# Substitutions in a minibinder against a DUF2267 protein

The starting design is a 70-residue helical minibinder that lays its first two helices against a DUF2267 domain-containing protein from Hyphomicrobiales. All structures and binding effects described here are computed, and none is measured.

Target: MDELVTRLSTAAHIDAARATAAVKAILVFLDKEAPTDAVGDLMDALPGSRQALFDAKAENGEPEGFAGFGAMAAYHALTAVGLSGSEVQIVTKELLAHAREKAGEETVGRIVGSIPGLEAFI

Starting binder: SEVEFLIELARAQLRSFRRRLRNTDDEEEREEIREQIREFIALFKDLTKPHPDENPEEVAKVFEELIQLL

Backbone model:
Amino acid sequence: MDELVTRLSTAAHIDAARATAAVKAILVFLDKEAPTDAVGDLMDALPGSRQALFDAKAENGEPEGFAGFGAMAAYHALTAVGLSGSEVQIVTKELLAHAREKAGEETVGRIVGSIPGLEAFI
Amino acid sequence: SEVEFLIELARAQLRSFRRRLRNTDDEEEREEIREQIREFIALFKDLTKPHPDENPEEVAKVFEELIQLL
Repeated sequence: MDELVTRLSTAAHIDAARATAAVKAILVFLDKEAPTDAVGDLMDALPGSRQALFDAKAENGEPEGFAGFGAMAAYHALTAVGLSGSEVQIVTKELLAHAREKAGEETVGRIVGSIPGLEAFI
Repeated sequence: SEVEFLIELARAQLRSFRRRLRNTDDEEEREEIREQIREFIALFKDLTKPHPDENPEEVAKVFEELIQLL
């Protein structure tokens, strides 16, 4: 988690609190929209991510929006955290790149292939 | 631009809606998909509303294509 938060904070020029909130929002989104086994493999490769997901659910419960809205739902969730449109794009692209490095192309490919529009962030 | 990116996301979702409607004969399932389309229209409208001068013709075309599925 610390490595990922630092990476996002640097790339999008946002503080660590905002980067942490963005990671939590994306984890909630993936948990809801992506295949359970692929998300499990991703979180196994990202130390602290399961705790972050648990904390996010405890803090907010249900994110706004309807399941099945693809990457547009992720975009909306990140703007609700307070990110600008450009910050959303940078943060999401960097998170997926980090996930690919840690969990591998096959796991990330299964996630991206399951969610309409998520490929725009590759 | 931000709106161009949102259009790309919306078109990907539109392809998914079209595929899902083609792949089912169940009228109850088709109506559930249409409800999702109506909610997605509301979401896309909210996200594009702050940028009314960006790509207005393309945004309108995406709305038209979504509405045609209803």

Binder helix 1 runs from the target's Tyr75 and Phe121 toward its Pro116. Helix 2 faces the target's Phe69, Met72 and His76. Each step changes the parent sequence, the best design so far, and is compared with it. Substitutions always refer to the binder.

## Step 1: E2P, F5R, R15I, R20I

In helix 1, Glu2 hydrogen-bonds to target Tyr75, and Phe5 sits among target Tyr75, Gln89, Ala120 and Phe121. Arg15 and Arg20 only graze the target.

The variant ranks far worse, with no reliable bound structure. Putting a charge in Phe5's largely nonpolar site is a plausible cause.

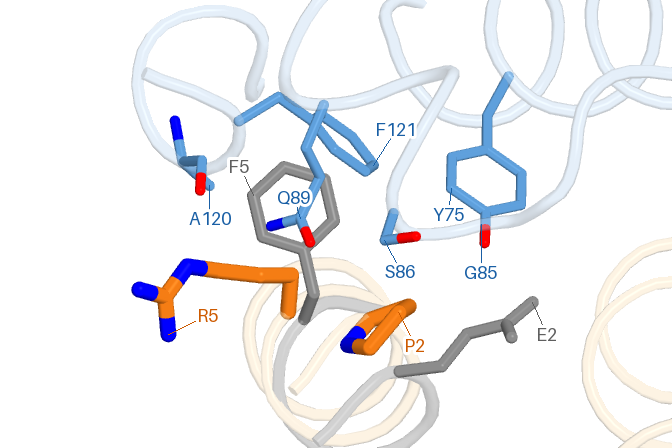
F5R and E2P near target Tyr75 and Phe121, with old side chains gray, new ones orange and target residues blue. These views use one predicted model apiece and draw its polar contacts as dashes; only those that persist from model to model count as bonds in the text.

## Step 2: Q13M, E39G

Gln13 hydrogen-bonds to the target backbone at Gly68 and Gly70 and touches Phe69 and Pro116. Glu39, in helix 2, also meets target Phe69.

This pair is predicted to strengthen binding and becomes the parent sequence. Met13 keeps the Phe69 and Pro116 contacts without the hydrogen bonds, while Gly39 hardly reaches Phe69. Less polar surroundings may suit that ring, though either substitution could be responsible.

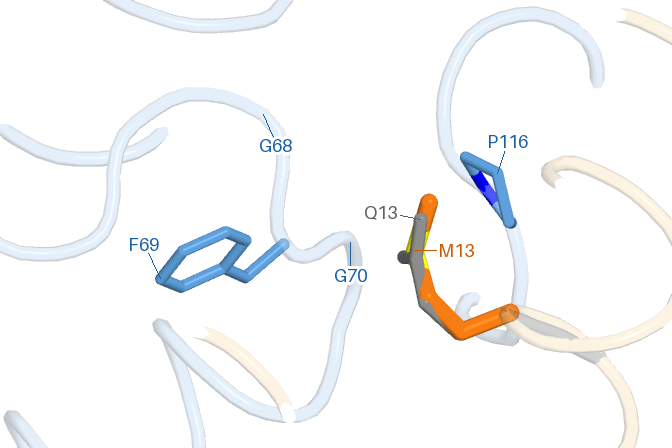
Q13M beside target Gly68, Phe69, Gly70 and Pro116.

## Step 3: E2S, F5R, S16T, F40E

Besides Glu2 and Phe5 at target Tyr75, this changes Ser16, against target Pro116, and Phe40, against target Phe69 and Met72.

It scores far below the parent sequence and cannot be placed with confidence. Both phenylalanines become charged, and burying charges is probably costly.

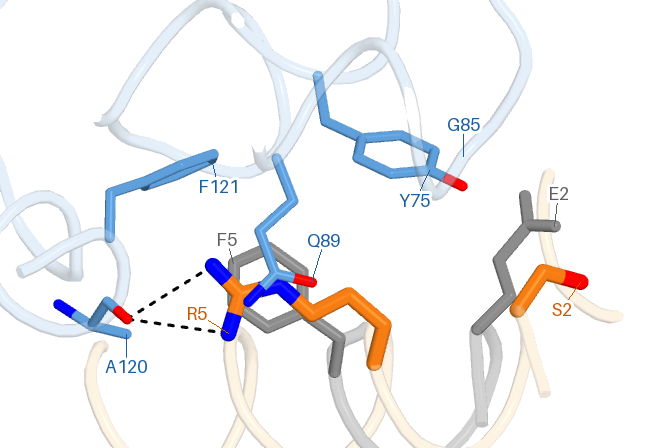
F5R and E2S near target Tyr75, Gln89 and Phe121.

## Step 4: E2N, F5N, F40Q, L43W

Glu2, Phe5 and Phe40 change again, along with Leu43, which nestles among target Phe66, Phe69, Met72 and His76.

Predicted binding is much weaker, and the docking is uncertain. Amides probably replace the rings poorly, and tryptophan may crowd Leu43's site.

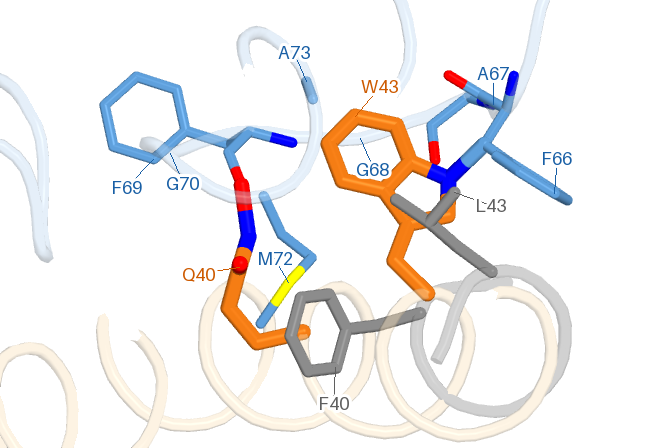
L43W and F40Q near target Phe66, Phe69 and Met72.

## Step 5: F5A, A12L, M13A, L47M

Phe5 contacts target Tyr75 and Phe121, Ala12 skims target Pro116, and Met13 rests against it. Leu47 lies along target Met72, Tyr75 and His76.

The design ranks far worse, again without a trustworthy complex. The two new alanines likely leave too little nonpolar surface to bury.

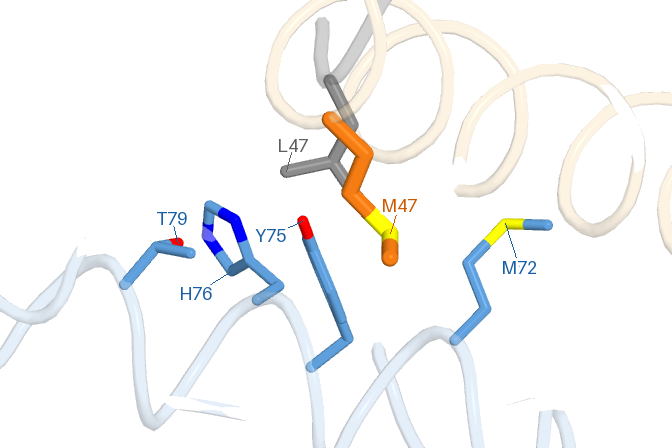
L47M beside target Met72, Tyr75, His76 and Thr79.

## Step 6: L9M, Q36M, F40Y, L47I

Leu9 is surrounded by target Ala71, Met72, Tyr75, Gly117 and Phe121. Gln36 brushes target Phe69, while Phe40 and Leu47 both touch target Met72.

The result scores below the parent sequence. Met9, Tyr40 and Ile47 keep their predecessors' partners, and Met36 settles against target Gly68 and Phe69, so the contacts do not explain the decline.

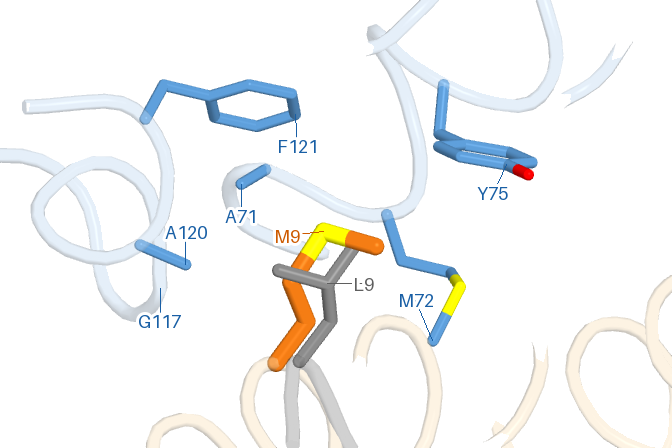
L9M among target Ala71, Met72, Tyr75 and Phe121.

## Step 7: F40M, L43V

Phe40 and Leu43, a helical turn apart, jointly cover target Phe69 and Met72.

Changing both is predicted to weaken binding greatly. Met40 only grazes those residues, and Val43 retains just target His76. Both replacements are hydrophobic, which suggests that reach and shape matter too.

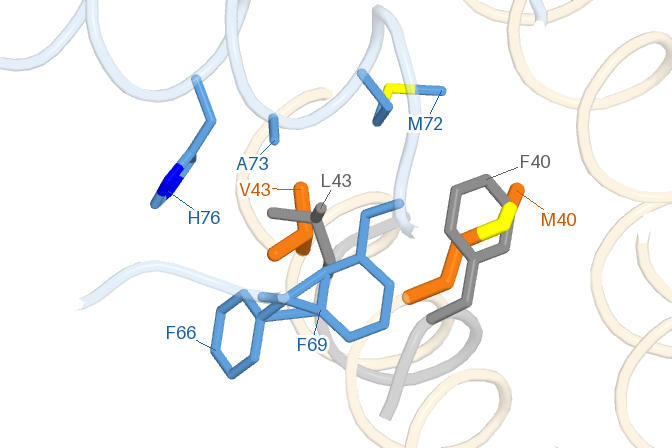
L43V and F40M facing target Phe69, Met72 and His76.

## Step 8: L6I, L43S

Leu6 leans on target Tyr75, and Leu43 spans target Phe66, Phe69, Met72 and His76.

This variant ranks far worse. Ile6 adds a contact with Met72, but Ser43 trades its nonpolar packing for a hydrogen bond to His76, probably a poor exchange.

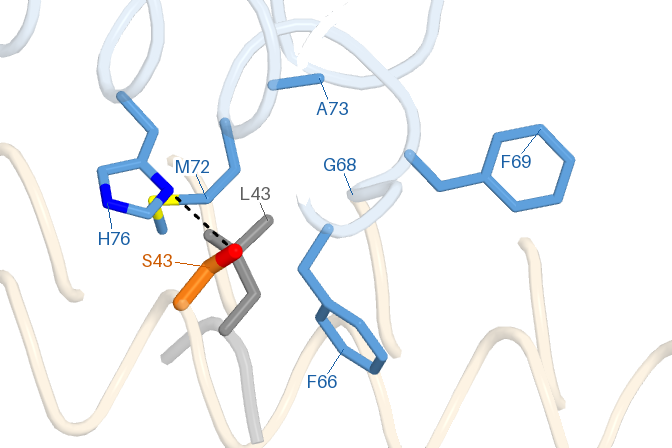
L43S near target Phe66, Phe69, Met72 and His76.

## Step 9: L9I, G39S, F44D, L47V

Leu9, Phe44 and Leu47 all touch target Met72. Gly39 lies at the fringe of target Phe69.

The design is predicted to bind much more weakly. Ile9 swaps target Gly117 for Ala120, and Val47 loses target Tyr75 and His76. Asp44 hydrogen-bonds to His76, but its charge beside Met72 may cost more than that bond returns.

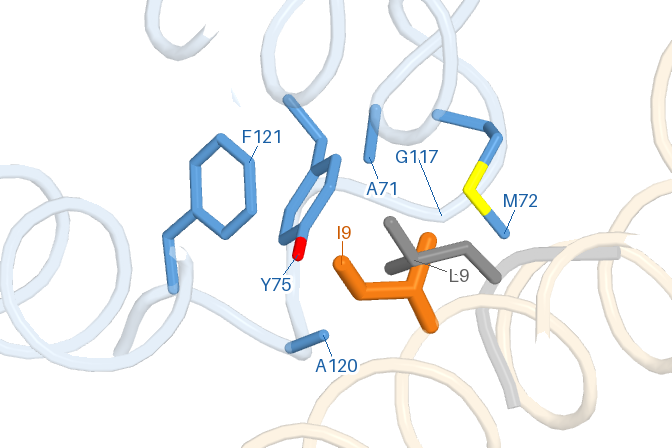
L9I among target Met72, Tyr75, Ala120 and Phe121.

## Step 10: V3A, Q36K, H51Y, Q68E

Gln36 lightly touches target Phe69. The binder's Val3, loop residue His51 and helix 3 residue Gln68 make no consistent target contact.

The set scores above the parent sequence and replaces it. Lys36 lies against Phe69 and hydrogen-bonds to the backbone of target Ala67, while Tyr51 brushes target Tyr75 and Gly85. Elsewhere, Glu2 gains a hydrogen bond to target Gln89, Ala12 meets target Pro116, and Met13 reaches target Gly68. The fit may be snugger overall, but no single substitution can be credited.

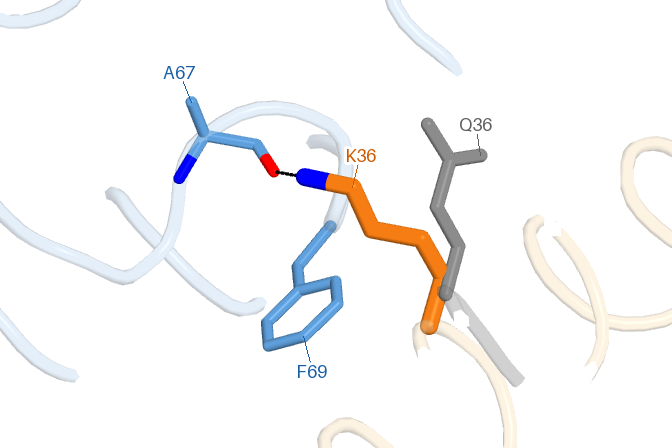
Q36K beside target Ala67 and Phe69.

## Step 11: E2S, L6V

Glu2 now hydrogen-bonds to target Tyr75 and Gln89, and Leu6 touches Tyr75.

Shortening both ranks worse. Val6 still meets Tyr75 and adds target Met72, but Ser2 makes neither hydrogen bond, which may account for the drop.

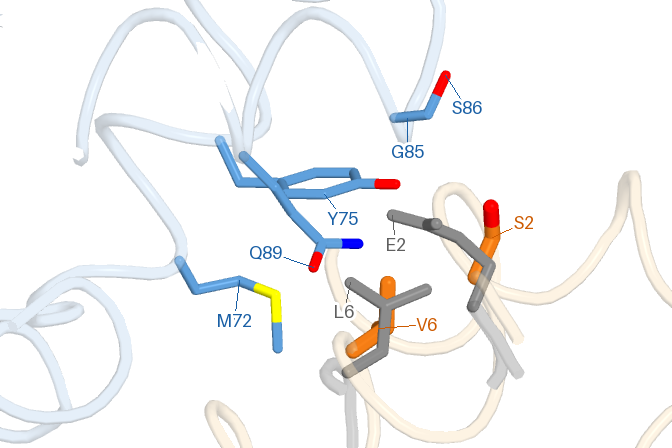
E2S and L6V near target Met72, Tyr75 and Gln89.

## Step 12: E8R, R20Q

Glu8 rests against target Ala120, and Arg20 grazes target Gly68.

Predicted binding is essentially unchanged, so the parent sequence stays. Arg8 keeps the Ala120 contact despite the reversed charge, and Gln20 loses touch with the target. Lys36 also loses its contacts, hinting that they are dispensable.

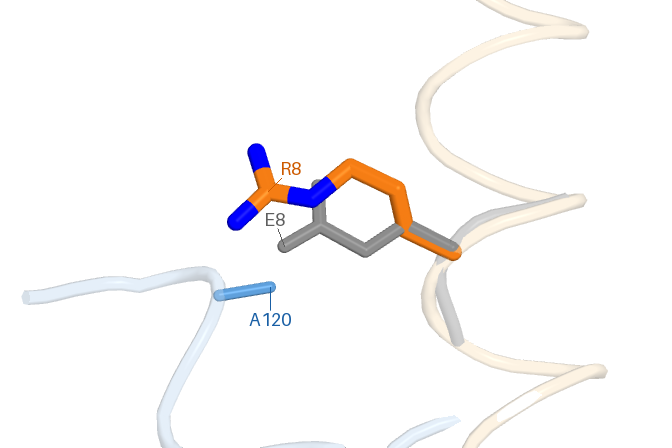
E8R beside target Ala120.

## Step 13: E2R, F5M, L43I, L47Q

Glu2, Phe5 and Leu47 all meet target Tyr75, while Leu43 and Leu47 share target Met72 and His76.

The variant scores far below the parent sequence. Arg2 lacks the hydrogen bonds, Met5 loses target Ala120, and both Ile43 and Gln47 lose Met72. A new hydrogen bond from Gln47 to His76 apparently cannot compensate.

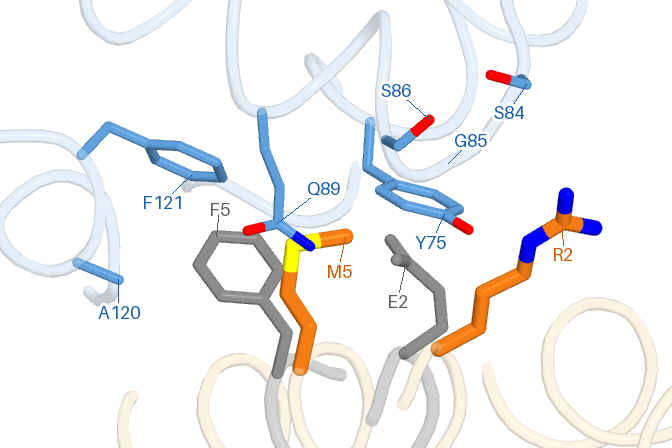
F5M and E2R near target Tyr75, Gln89 and Phe121.

## Step 14: E28G, K36M, L47N, Y51H

Glu28 is clear of the target. Lys36 engages target Ala67 and Phe69, Leu47 covers target Met72, Tyr75 and His76, and Tyr51 skims Tyr75.

These substitutions are predicted to weaken binding sharply. Met36 loses the backbone hydrogen bond, while Asn47 keeps leucine's neighbors and hydrogen-bonds to His76. Burying its amide may be costly, and Gly28 could destabilize helix 2.

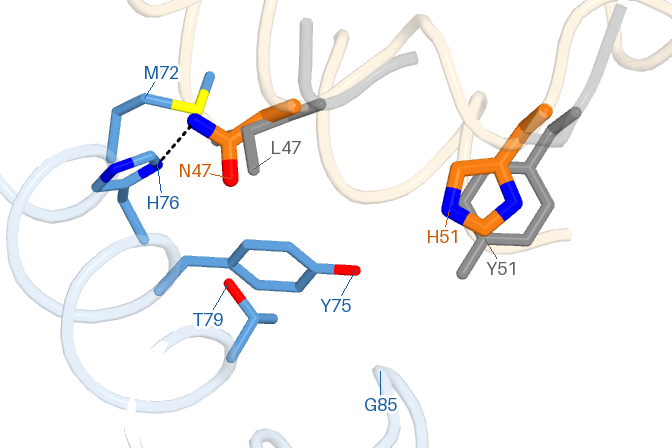
L47N and Y51H near target Met72, Tyr75 and His76.

## Step 15: R20D, K36E, F40M, Y51F

Lys36 and Phe40 both contact target Phe69. Arg20 and Tyr51 make only glancing contacts.

This combination ranks far worse. Glu36 only brushes Phe69, Met40 keeps just target Met72, and Asp20 and Phe51 disengage. As in step 7, uncovering Phe69 is a likely contributor.

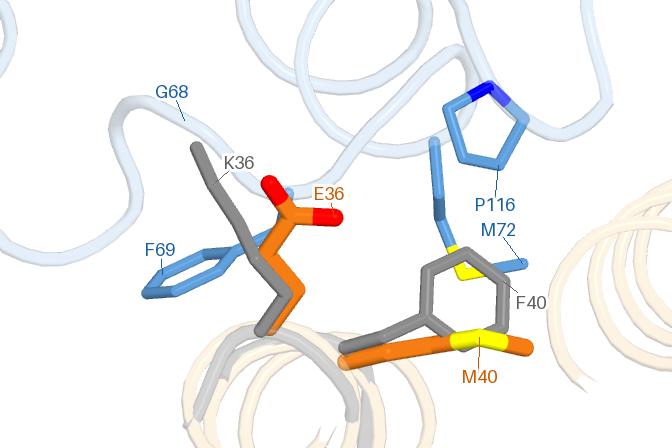
K36E and F40M near target Phe69 and Met72, with the old binder overlaid on the new pose.

## Step 16: L6M, A12G, R20T, L43F

Leu6 touches target Tyr75, Ala12 meets target Pro116, and Arg20 grazes target Gly68. Leu43 occupies its site by target Phe66 and Phe69.

The design is predicted to bind far more weakly. Phe43 keeps leucine's partners and adds target Ala73, but Gly12 slips from Pro116, Glu2 loses its bond to target Gln89, and Leu9 loses target Gly117. The larger ring may shift the binder, or glycine may loosen helix 1.

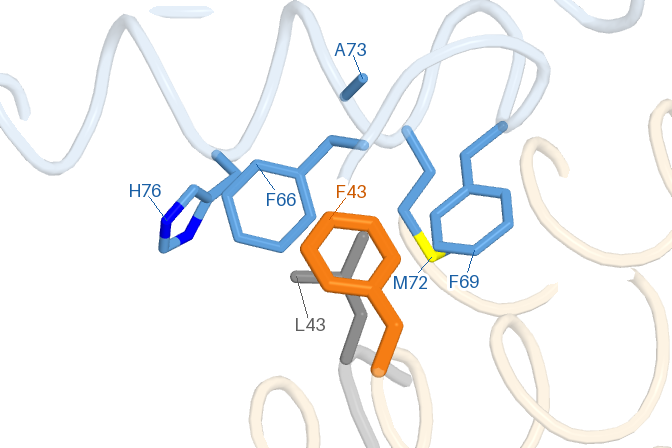
L43F among target Phe66, Phe69, Met72, Ala73 and His76.

## Step 17: E8Q, N23R, K36S, D53N

Glu8 touches target Ala120, and Lys36 reaches target Ala67 and Phe69. Asn23 and Asp53 lie outside the interface.

The variant ranks about level and is not kept. Gln8 holds the Ala120 contact, while Ser36 only skims Phe69, again suggesting that lysine's hydrogen bond is optional.

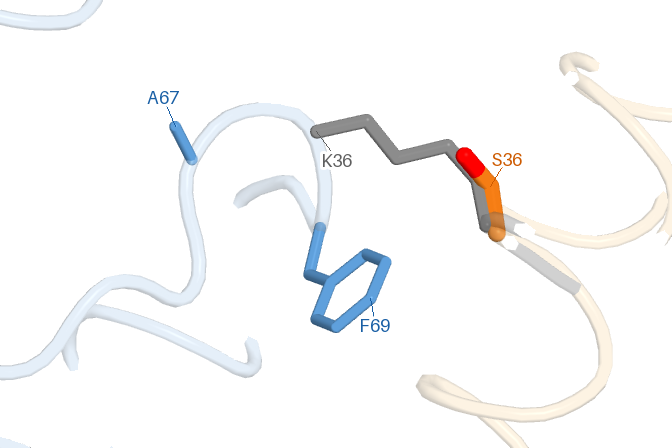
K36S beside target Ala67 and Phe69.

## Step 18: E8Q, K49A

Glu8, against target Ala120, changes this time with Lys49, which has no consistent target contact.

The pair scores about the same as the parent sequence, which stays. Gln8 still touches Ala120, so this contact seems not to need a charge.

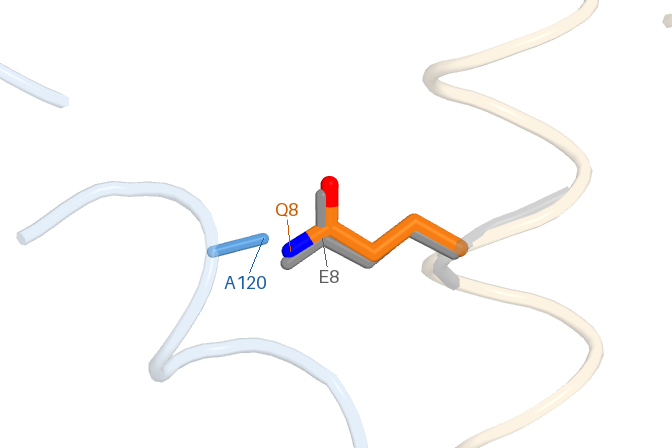
E8Q beside target Ala120.

## Step 19: L6F, S16V, G39R, F44W

Leu6 contacts target Tyr75, Ser16 target Pro116, and Phe44 target Met72. Gly39 just reaches target Phe69.

Enlarging all four ranks far worse. Each keeps its partner, and Arg39 hydrogen-bonds to the backbone of target Gly65. However, Glu2 no longer packs against Tyr75, Leu9 loses target Phe121 and Met13 loses target Gly68, suggesting that the added bulk displaces helix 1.

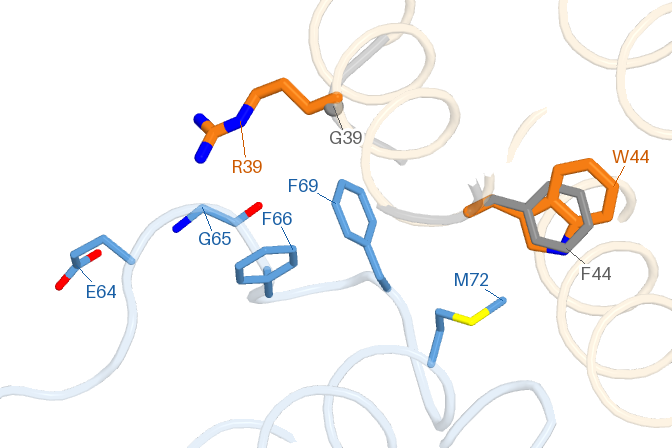
G39R and F44W near target Gly65, Phe69 and Met72.

## The final design

The best design comes from step 10 and carries V3A, Q13M, Q36K, E39G, H51Y and Q68E. It ranks far better than the start, and its interface is modelled with confidence.

Final binder: SEAEFLIELARAMLRSFRRRLRNTDDEEEREEIREKIRGFIALFKDLTKPYPDENPEEVAKVFEELIELL

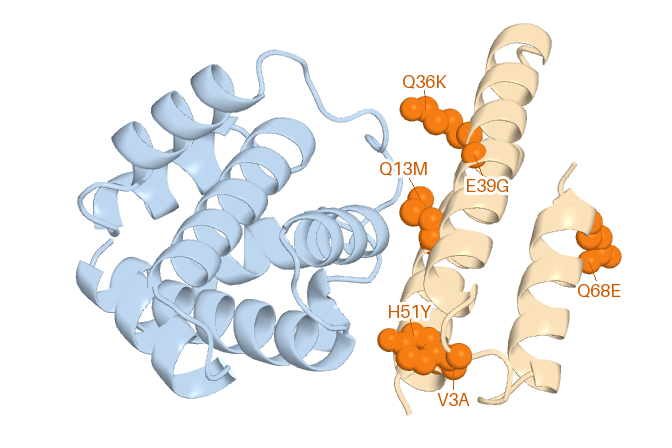
The final complex, with the target pale blue, the binder pale orange and side chains that differ from the start as orange spheres.

## What this target wants from a binder

The predictions favor closely fitted hydrophobic side chains over target Phe69, Met72, Tyr75 and Phe121. The binder's Phe5, Leu9, Phe40, Leu43, Phe44 and Leu47 appear to carry this interface, with aromatic rings at 5, 40 and 44 and leucine's shape at 9, 43 and 47. Every variant altering them ranks worse, though always with other substitutions present.

Around that core, the models favor Glu2 hydrogen-bonding to target Tyr75 and Gln89, Leu6 against Tyr75, and Met13 paired with Gly39 near target Phe69. Binder position 8 accepts glutamate, glutamine or arginine, and position 36 accepts serine as well as lysine.

The predictions disfavor charged, polar or shortened side chains in the core, even when they hydrogen-bond to target His76, as well as added bulk that may push helix 1 out of place.